# Varying a minibinder against an Lrp/AsnC family regulator

A methionine projects from a helix at the heart of this binding site, offering a greasy side chain right beside a polar glutamine. It belongs to the target, an Lrp/AsnC family transcriptional regulator from Cyanobacteriota.

Target sequence: MGVVNLDAVDWQILSILQQEARISFKELGQRIGLTGTAIAERVRKLEDEGIIKGYTIKLNREKVGLPVMAFFKLRVNVEHCKQLRELAVSLPEIIETHRVAGSEYYILKAVLPSMQHLELLMEKFLQLGSVEVSIVLSTPVADKSIQKRI

Starting minibinder, 93 residues: GEAQRRLYRRVKTLLSIVRQAEPDIEEIVRRAESQPDNPLGRALVKAYAEFRVPFRELERAVDRRNPTQAQLRALDAKYVALIVQMKHFPESQ

Folding the sequences together gives this model.
Amino acid sequence: MGVVNLDAVDWQILSILQQEARISFKELGQRIGLTGTAIAERVRKLEDEGIIKGYTIKLNREKVGLPVMAFFKLRVNVEHCKQLRELAVSLPEIIETHRVAGSEYYILKAVLPSMQHLELLMEKFLQLGSVEVSIVLSTPVADKSIQKRI
Amino acid sequence: GEAQRRLYRRVKTLLSIVRQAEPDIEEIVRRAESQPDNPLGRALVKAYAEFRVPFRELERAVDRRNPTQAQLRALDAKYVALIVQMKHFPESQ
Repeated sequence: MGVVNLDAVDWQILSILQQEARISFKELGQRIGLTGTAIAERVRKLEDEGIIKGYTIKLNREKVGLPVMAFFKLRVNVEHCKQLRELAVSLPEIIETHRVAGSEYYILKAVLPSMQHLELLMEKFLQLGSVEVSIVLSTPVADKSIQKRI
Repeated sequence: GEAQRRLYRRVKTLLSIVRQAEPDIEEIVRRAESQPDNPLGRALVKAYAEFRVPFRELERAVDRRNPTQAQLRALDAKYVALIVQMKHFPESQ
């Protein structure tokens, strides 16, 4: 392991918190066999050491009007890479941007209200390079917790 | 005019994306058709049937070089509804 060694209790805490981030330390302690104070100390350490980066919510994209999810695969000329990164930061539709191995390839994850919006987004990226779009038809595995590897 | 030429290009692009996904969508729909007692499958089959109408109408309008914004909006709405139903219908095991 790197800088931090996680024991079995730490992994139990992380496993539960990834599913129930709003669980009280009292209830978490009851499940693990520790006091709420002991849980709080361990959680604070996990936060201070950067193991827990934060807490967030999962949104129902359909109910917030963003049912279309797509991946953009971009091949961008080297002179346009800065412009691509700046554009991706500026666009609220783009929720992830990854530079992947292979000749200035980027994969962007977008959430959108419609196909017309998708086309408008494509048009912006076409000014910087070539664009391939894959519409997500289903997500058989989503939000799976990270567990200790054996 | 310029607005019509932009619309024509947008429609061609959207139809290309929809056509590219069509074989995958048809496979999912065939699986739903094999489960007639599953209400999620029935909703998917219905959404697909409703999508096909504006899809074919817009294709014909492109062949005639006269697509309209109303036709594009009609297809867009039905395609989004279809995507939503596909996400609700479970993957085959």

Nothing was measured in a lab: every structure and outcome here was computed.

In the starting model, the binder's first helix lay against target residues including Met115, Glu119, Ile135 and Leu137. Its third helix ran from the target's Gln116 and Met115 toward Pro67, Glu62 and the loop around Ser138. Each round mutated the working design, meaning the best binder up to that point.

## Round 1: Y79Q and V84R

Together, Y79Q and V84R on the third helix were predicted to be severely damaging. Binder Tyr79 had rested against target Met115, and Val84 against target Glu62. The variant could not be placed reliably on the target, so its contacts were unknown. Losing the aromatic cover over the methionine was a plausible cause, but the pairing left the blame unresolved. Neither mutation was kept.

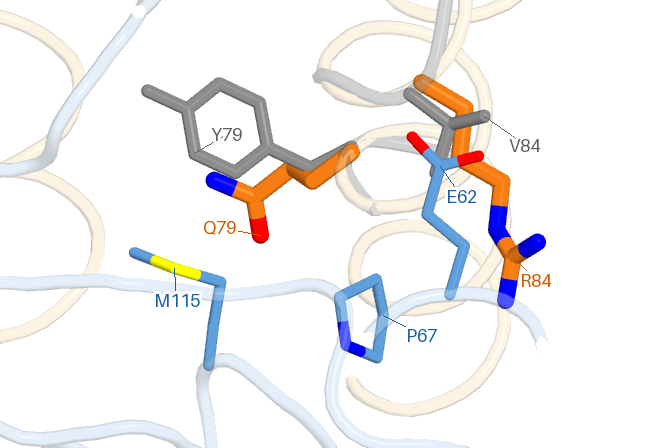
Y79Q and V84R with target Glu62, Pro67 and Met115, showing old side chains in gray, new ones in orange and target residues in blue. These views use one predicted model apiece and draw its polar contacts as dashes; the discussion ignores those that don't recur across predictions.

## Round 2: V84L and M86W

V84L with M86W, also on the third helix, gave a far poorer predicted binder. Binder Val84 had touched target Glu62 and Met86 had touched target Leu137, but no dependable arrangement emerged afterward. Both replacements added bulk, so crowding at either site was possible. The starting design stayed.

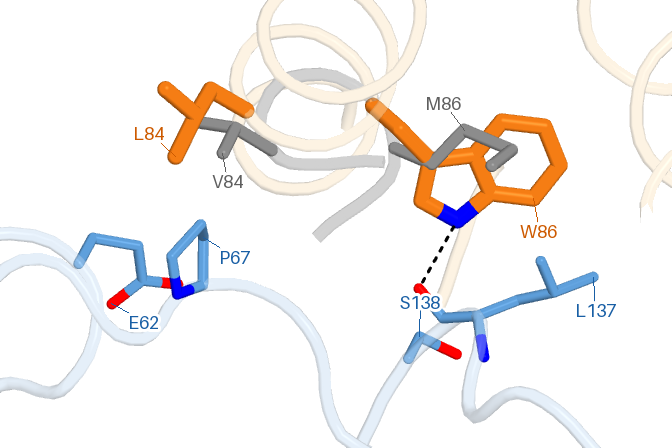
V84L and M86W with target Glu62, Pro67, Leu137 and Ser138.

## Round 3: R9K

The first-helix mutation R9K was predicted to be tolerated, with little change. Neither arginine nor lysine held a lasting contact with the target, and the swap preserved the positive charge. The working design retained Arg9.

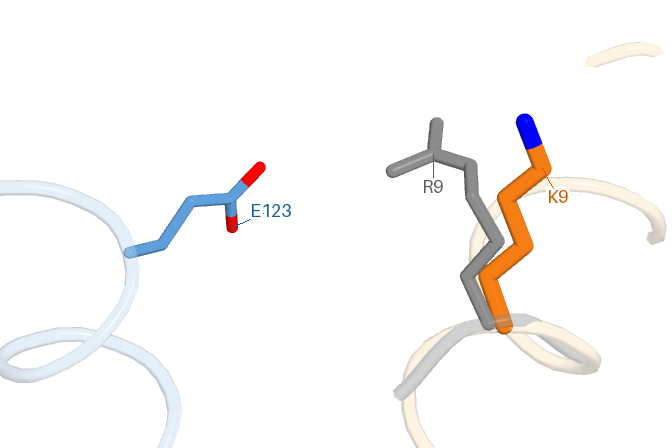
R9K with target Glu123.

## Round 4: R10V and L14Y

The first-helix pair R10V and L14Y came out behind in the prediction and was dropped. Binder Arg10 had formed a salt bridge with target Glu119, while Leu14 had nestled among target Met115, Gln116 and Glu119. The new complex was too uncertain to read. Valine could not supply the bridge and tyrosine may have been too large, but these effects were not separated.

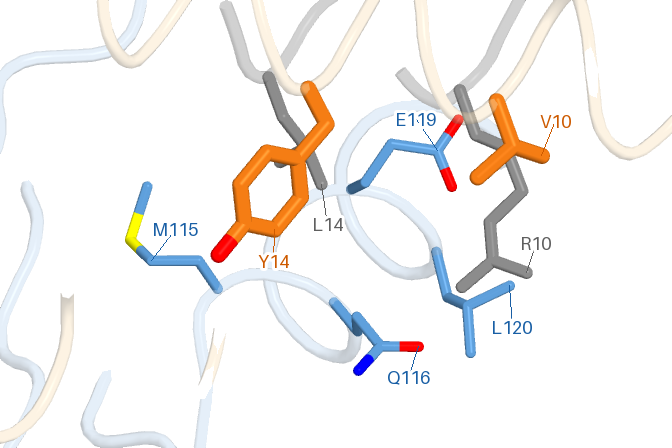
R10V and L14Y with target Met115, Gln116, Glu119 and Leu120.

## Round 5: M86V

M86V was computed to be favorable and entered the working design. Valine preserved the methionine's contact with target Leu137, and neighboring binder Lys87 gained a salt bridge to target Glu62. A compact hydrophobic side chain may have let this end of the third helix settle more comfortably against the target.

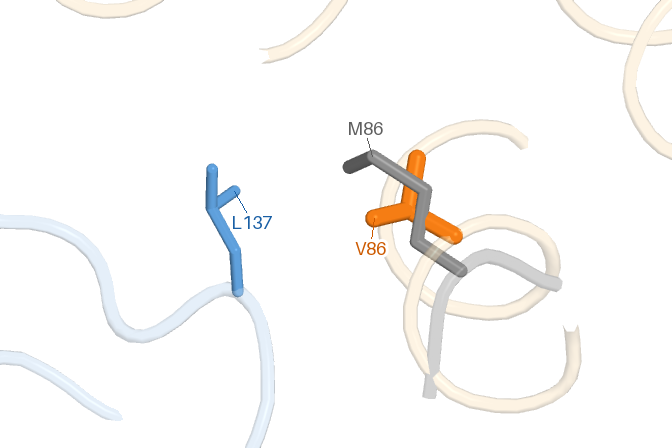
M86V with target Leu137.

## Round 6: R10T and L14I

Combining R10T with L14I was predicted to strengthen binding, and both were carried forward. Binder Thr10 still leaned on target Glu119, though without the salt bridge. Ile14 touched target Met115, Gln116 and Glu119, the last of which leucine had not reached in the preceding working design. Elsewhere, binder His88 gained packing against target Glu62, while Asp76 lost packing against target Gln116.

The bridge from position 10 was evidently dispensable. A better fit of the branched side chains may have outweighed its loss, though neither mutation could take the credit alone.

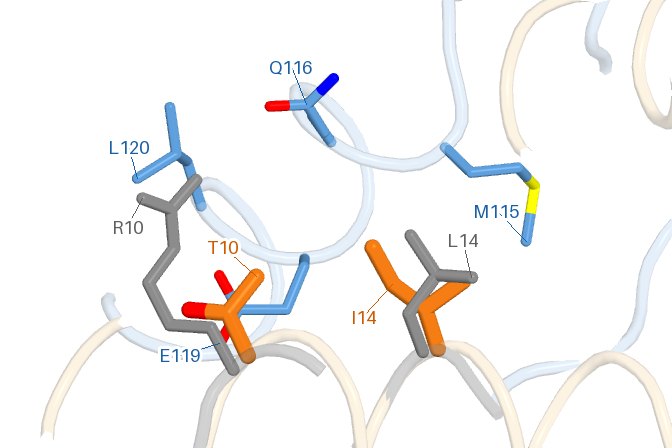
R10T and L14I with target Met115, Gln116, Glu119 and Leu120.

## Round 7: Y79R

Y79R was predicted to weaken binding sharply, so the binder kept Tyr79. Arginine still reached target Met115, but binder Asp76 lost its hydrogen bonds to target Gln116, and Val86 parted from target Leu137. A flexible, charged chain was probably a poor substitute for a flat ring against methionine. That reading also fitted round 1, where the ring was likewise removed.

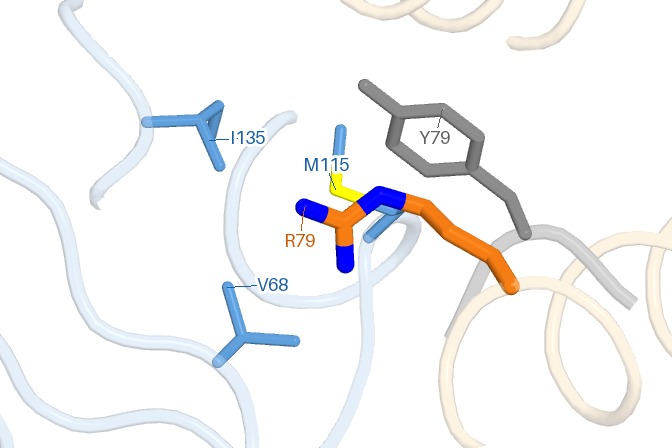
Y79R with target Val68, Met115 and Ile135.

## Round 8: I14T

With I14T, the design came out far behind in the prediction. Binder Ile14 had sat snugly against target Met115, Gln116 and Glu119, whereas threonine only grazed Met115 and Glu119. Threonine shares isoleucine's branching but is smaller and more polar, suggesting that this spot needed hydrophobic volume. Isoleucine remained.

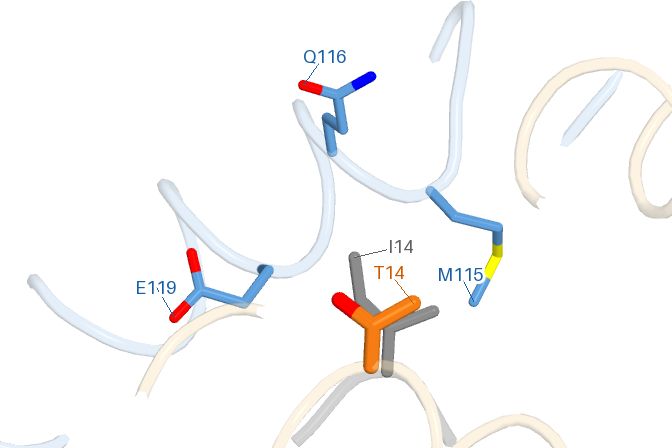
I14T with target Met115, Gln116 and Glu119.

## Round 9: L72Y and V86T

On the third helix, L72Y plus V86T was computed to be unfavorable and was set aside. Binder Tyr72 lay against target Gln116, as leucine had. Thr86 kept the contact with target Leu137 and added a hydrogen bond to its backbone, as did the backbone of binder Lys87.

However, target Gln116 lost its packing with binder Ile14 and its side-chain hydrogen bonds with binder Gln69 and Asp76. The larger tyrosine may have disturbed this network, although a cost from the polar threonine could not be excluded.

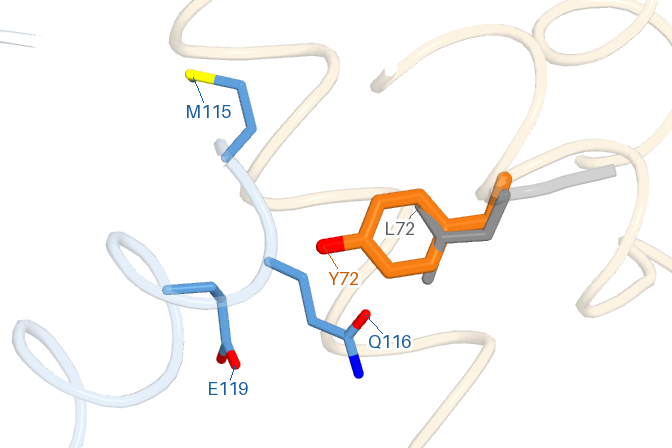
L72Y with target Met115, Gln116 and Glu119.

## Round 10: H88R

H88R left the prediction about level. Binder His88, late in the third helix, had touched and hydrogen-bonded to target Glu62, and arginine formed a salt bridge there instead. One polar pairing seemed about as useful as the other, perhaps because water competes for surface charges. The working design was unchanged.

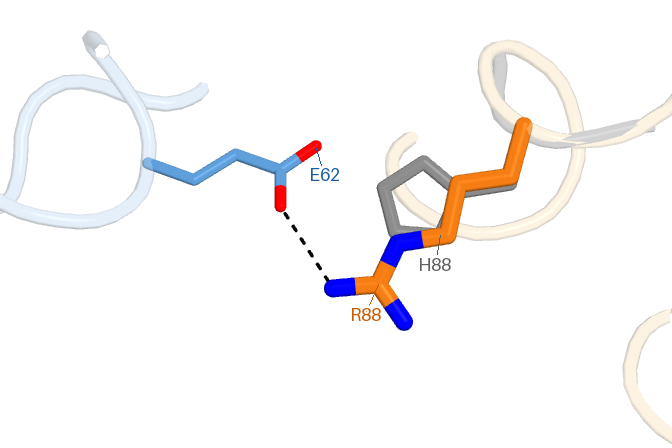
H88R with target Glu62.

## Round 11: R73N

R73N was predicted to be advantageous and was adopted. On the third helix, binder Arg73 had only brushed target Gln116, whereas asparagine made a hydrogen bond to it. Amides can both donate and accept such bonds, and the shorter side chain probably placed its polar end at a more suitable distance.

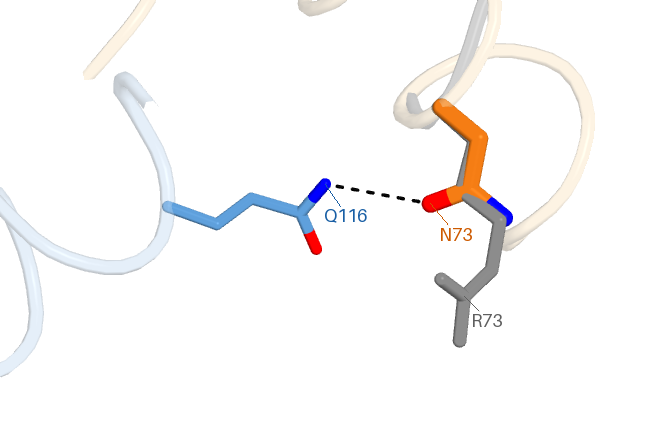
R73N with target Gln116.

## Round 12: D76H

D76H, a helical turn further along, was computed to be strongly unfavorable and was discarded. Binder Asp76 had tucked against target Ser114 and Met115, hydrogen-bonding to the backbone of Met115 and Gln116 and to the Gln116 side chain. Histidine retained only the Ser114 contact, and the binder shifted.

Binder Ile14, Asn73 and Val80 lost interactions with target Glu119, Gln116 and Val68, respectively. New ones, from Thr10 to target Glu119 and Tyr79 to target Ile135, did not compensate. The small carboxylate probably capped exposed backbone NH groups at the start of the target helix, a role poorly suited to a bulkier ring.

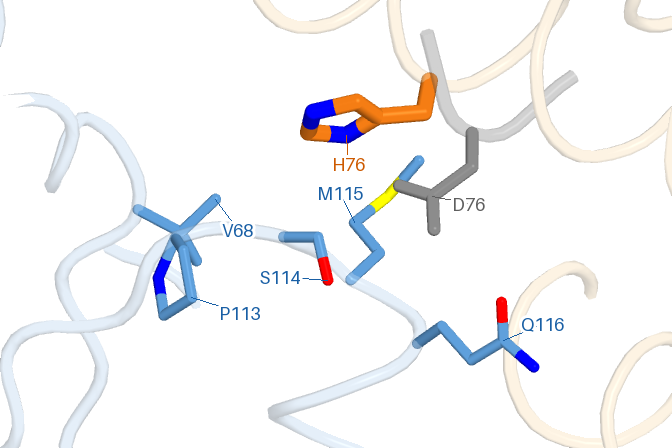
D76H with target Val68, Pro113, Ser114, Met115 and Gln116.

## Round 13: P90A

P90A produced a better predicted binder, which became the working design. Proline had made no consistent contact, and alanine only skimmed target Ser138. Binder Glu91 traded its hydrogen bond to Ser138 for packing and a backbone hydrogen bond with target Thr139. Binder Lys87 also no longer sat near the similarly charged target Arg61. Because proline strains helices, the benefit may have come indirectly, from relaxing the end of the third helix.

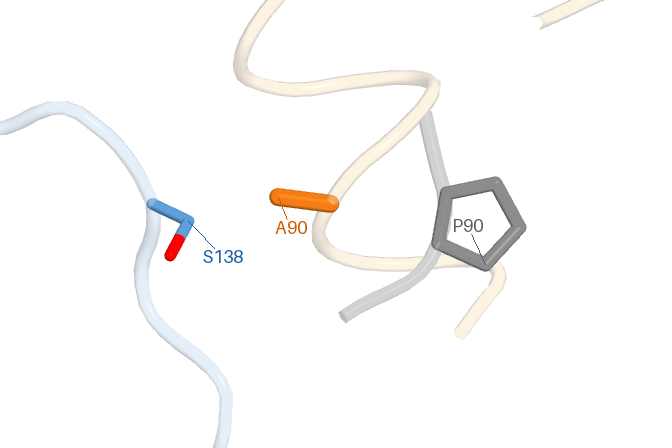
P90A with target Ser138.

## Round 14: F51H and I83L

F51H and I83L together were predicted to be roughly neutral and were not retained. Binder position 51, on the second helix, had no stable target contact with either side chain. On the third helix, Leu83 pressed against target Ile135, which isoleucine had scarcely reached. The contacts did not explain why this closer fit brought no net gain.

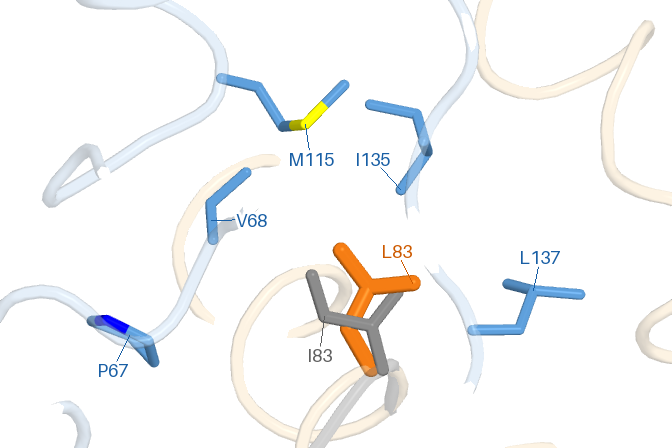
I83L with target Pro67, Val68, Met115, Ile135 and Leu137.

## Round 15: E91T

E91T was predicted to be tolerated, without benefit, and the binder kept Glu91. Threonine gave up the glutamate's contacts with target Ser138 and Thr139, and binder Lys87 again approached target Arg61. These peripheral interactions therefore seemed to matter little, making them a doubtful explanation for the gain in round 13.

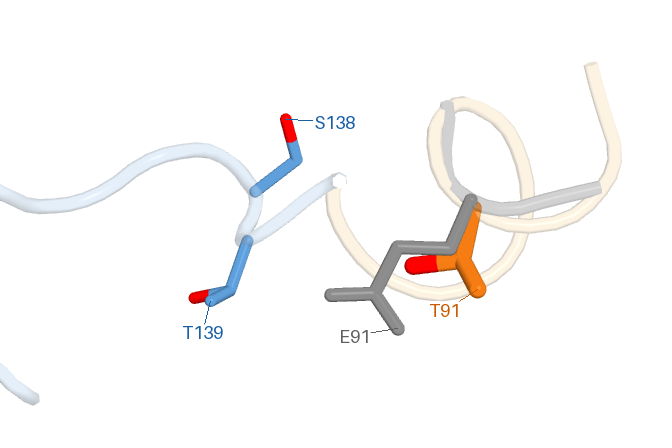
E91T with target Ser138 and Thr139.

## The resulting design and what the target wants

The best design overall came from round 13. It carried R10T, L14I, R73N, M86V and P90A and was a far better predicted binder than the start, with a confidently modelled interface.

Final sequence: GEAQRRLYRTVKTILSIVRQAEPDIEEIVRRAESQPDNPLGRALVKAYAEFRVPFRELERAVDRRNPTQAQLNALDAKYVALIVQVKHFAESQ

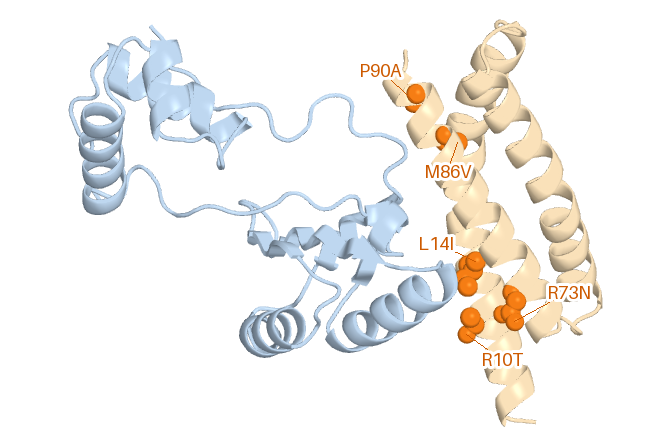
The whole final complex, with the target in pale blue, the binder in pale orange and side chains that differ from the start as orange spheres.

The predictions favored a binder that surrounded target Met115 with hydrophobic groups, notably a medium aliphatic side chain at binder position 14 and an aromatic ring at 79. Beside these, they favored aspartate at binder position 76 to engage the target backbone, and asparagine at 73 to join the hydrogen bonds around target Gln116. A compact valine at binder position 86 suited target Leu137, alanine was preferred to proline at 90, and threonine served at 10 when paired with Ile14.

Binder positions 9, 88 and 91 accepted the substitutions tried. The clearest things to avoid, according to the predictions, were a small polar residue at 14, histidine at 76 and arginine at 79. Added bulk at 14, 72, 84 or 86 was also suspect, although it was tested only in paired mutations.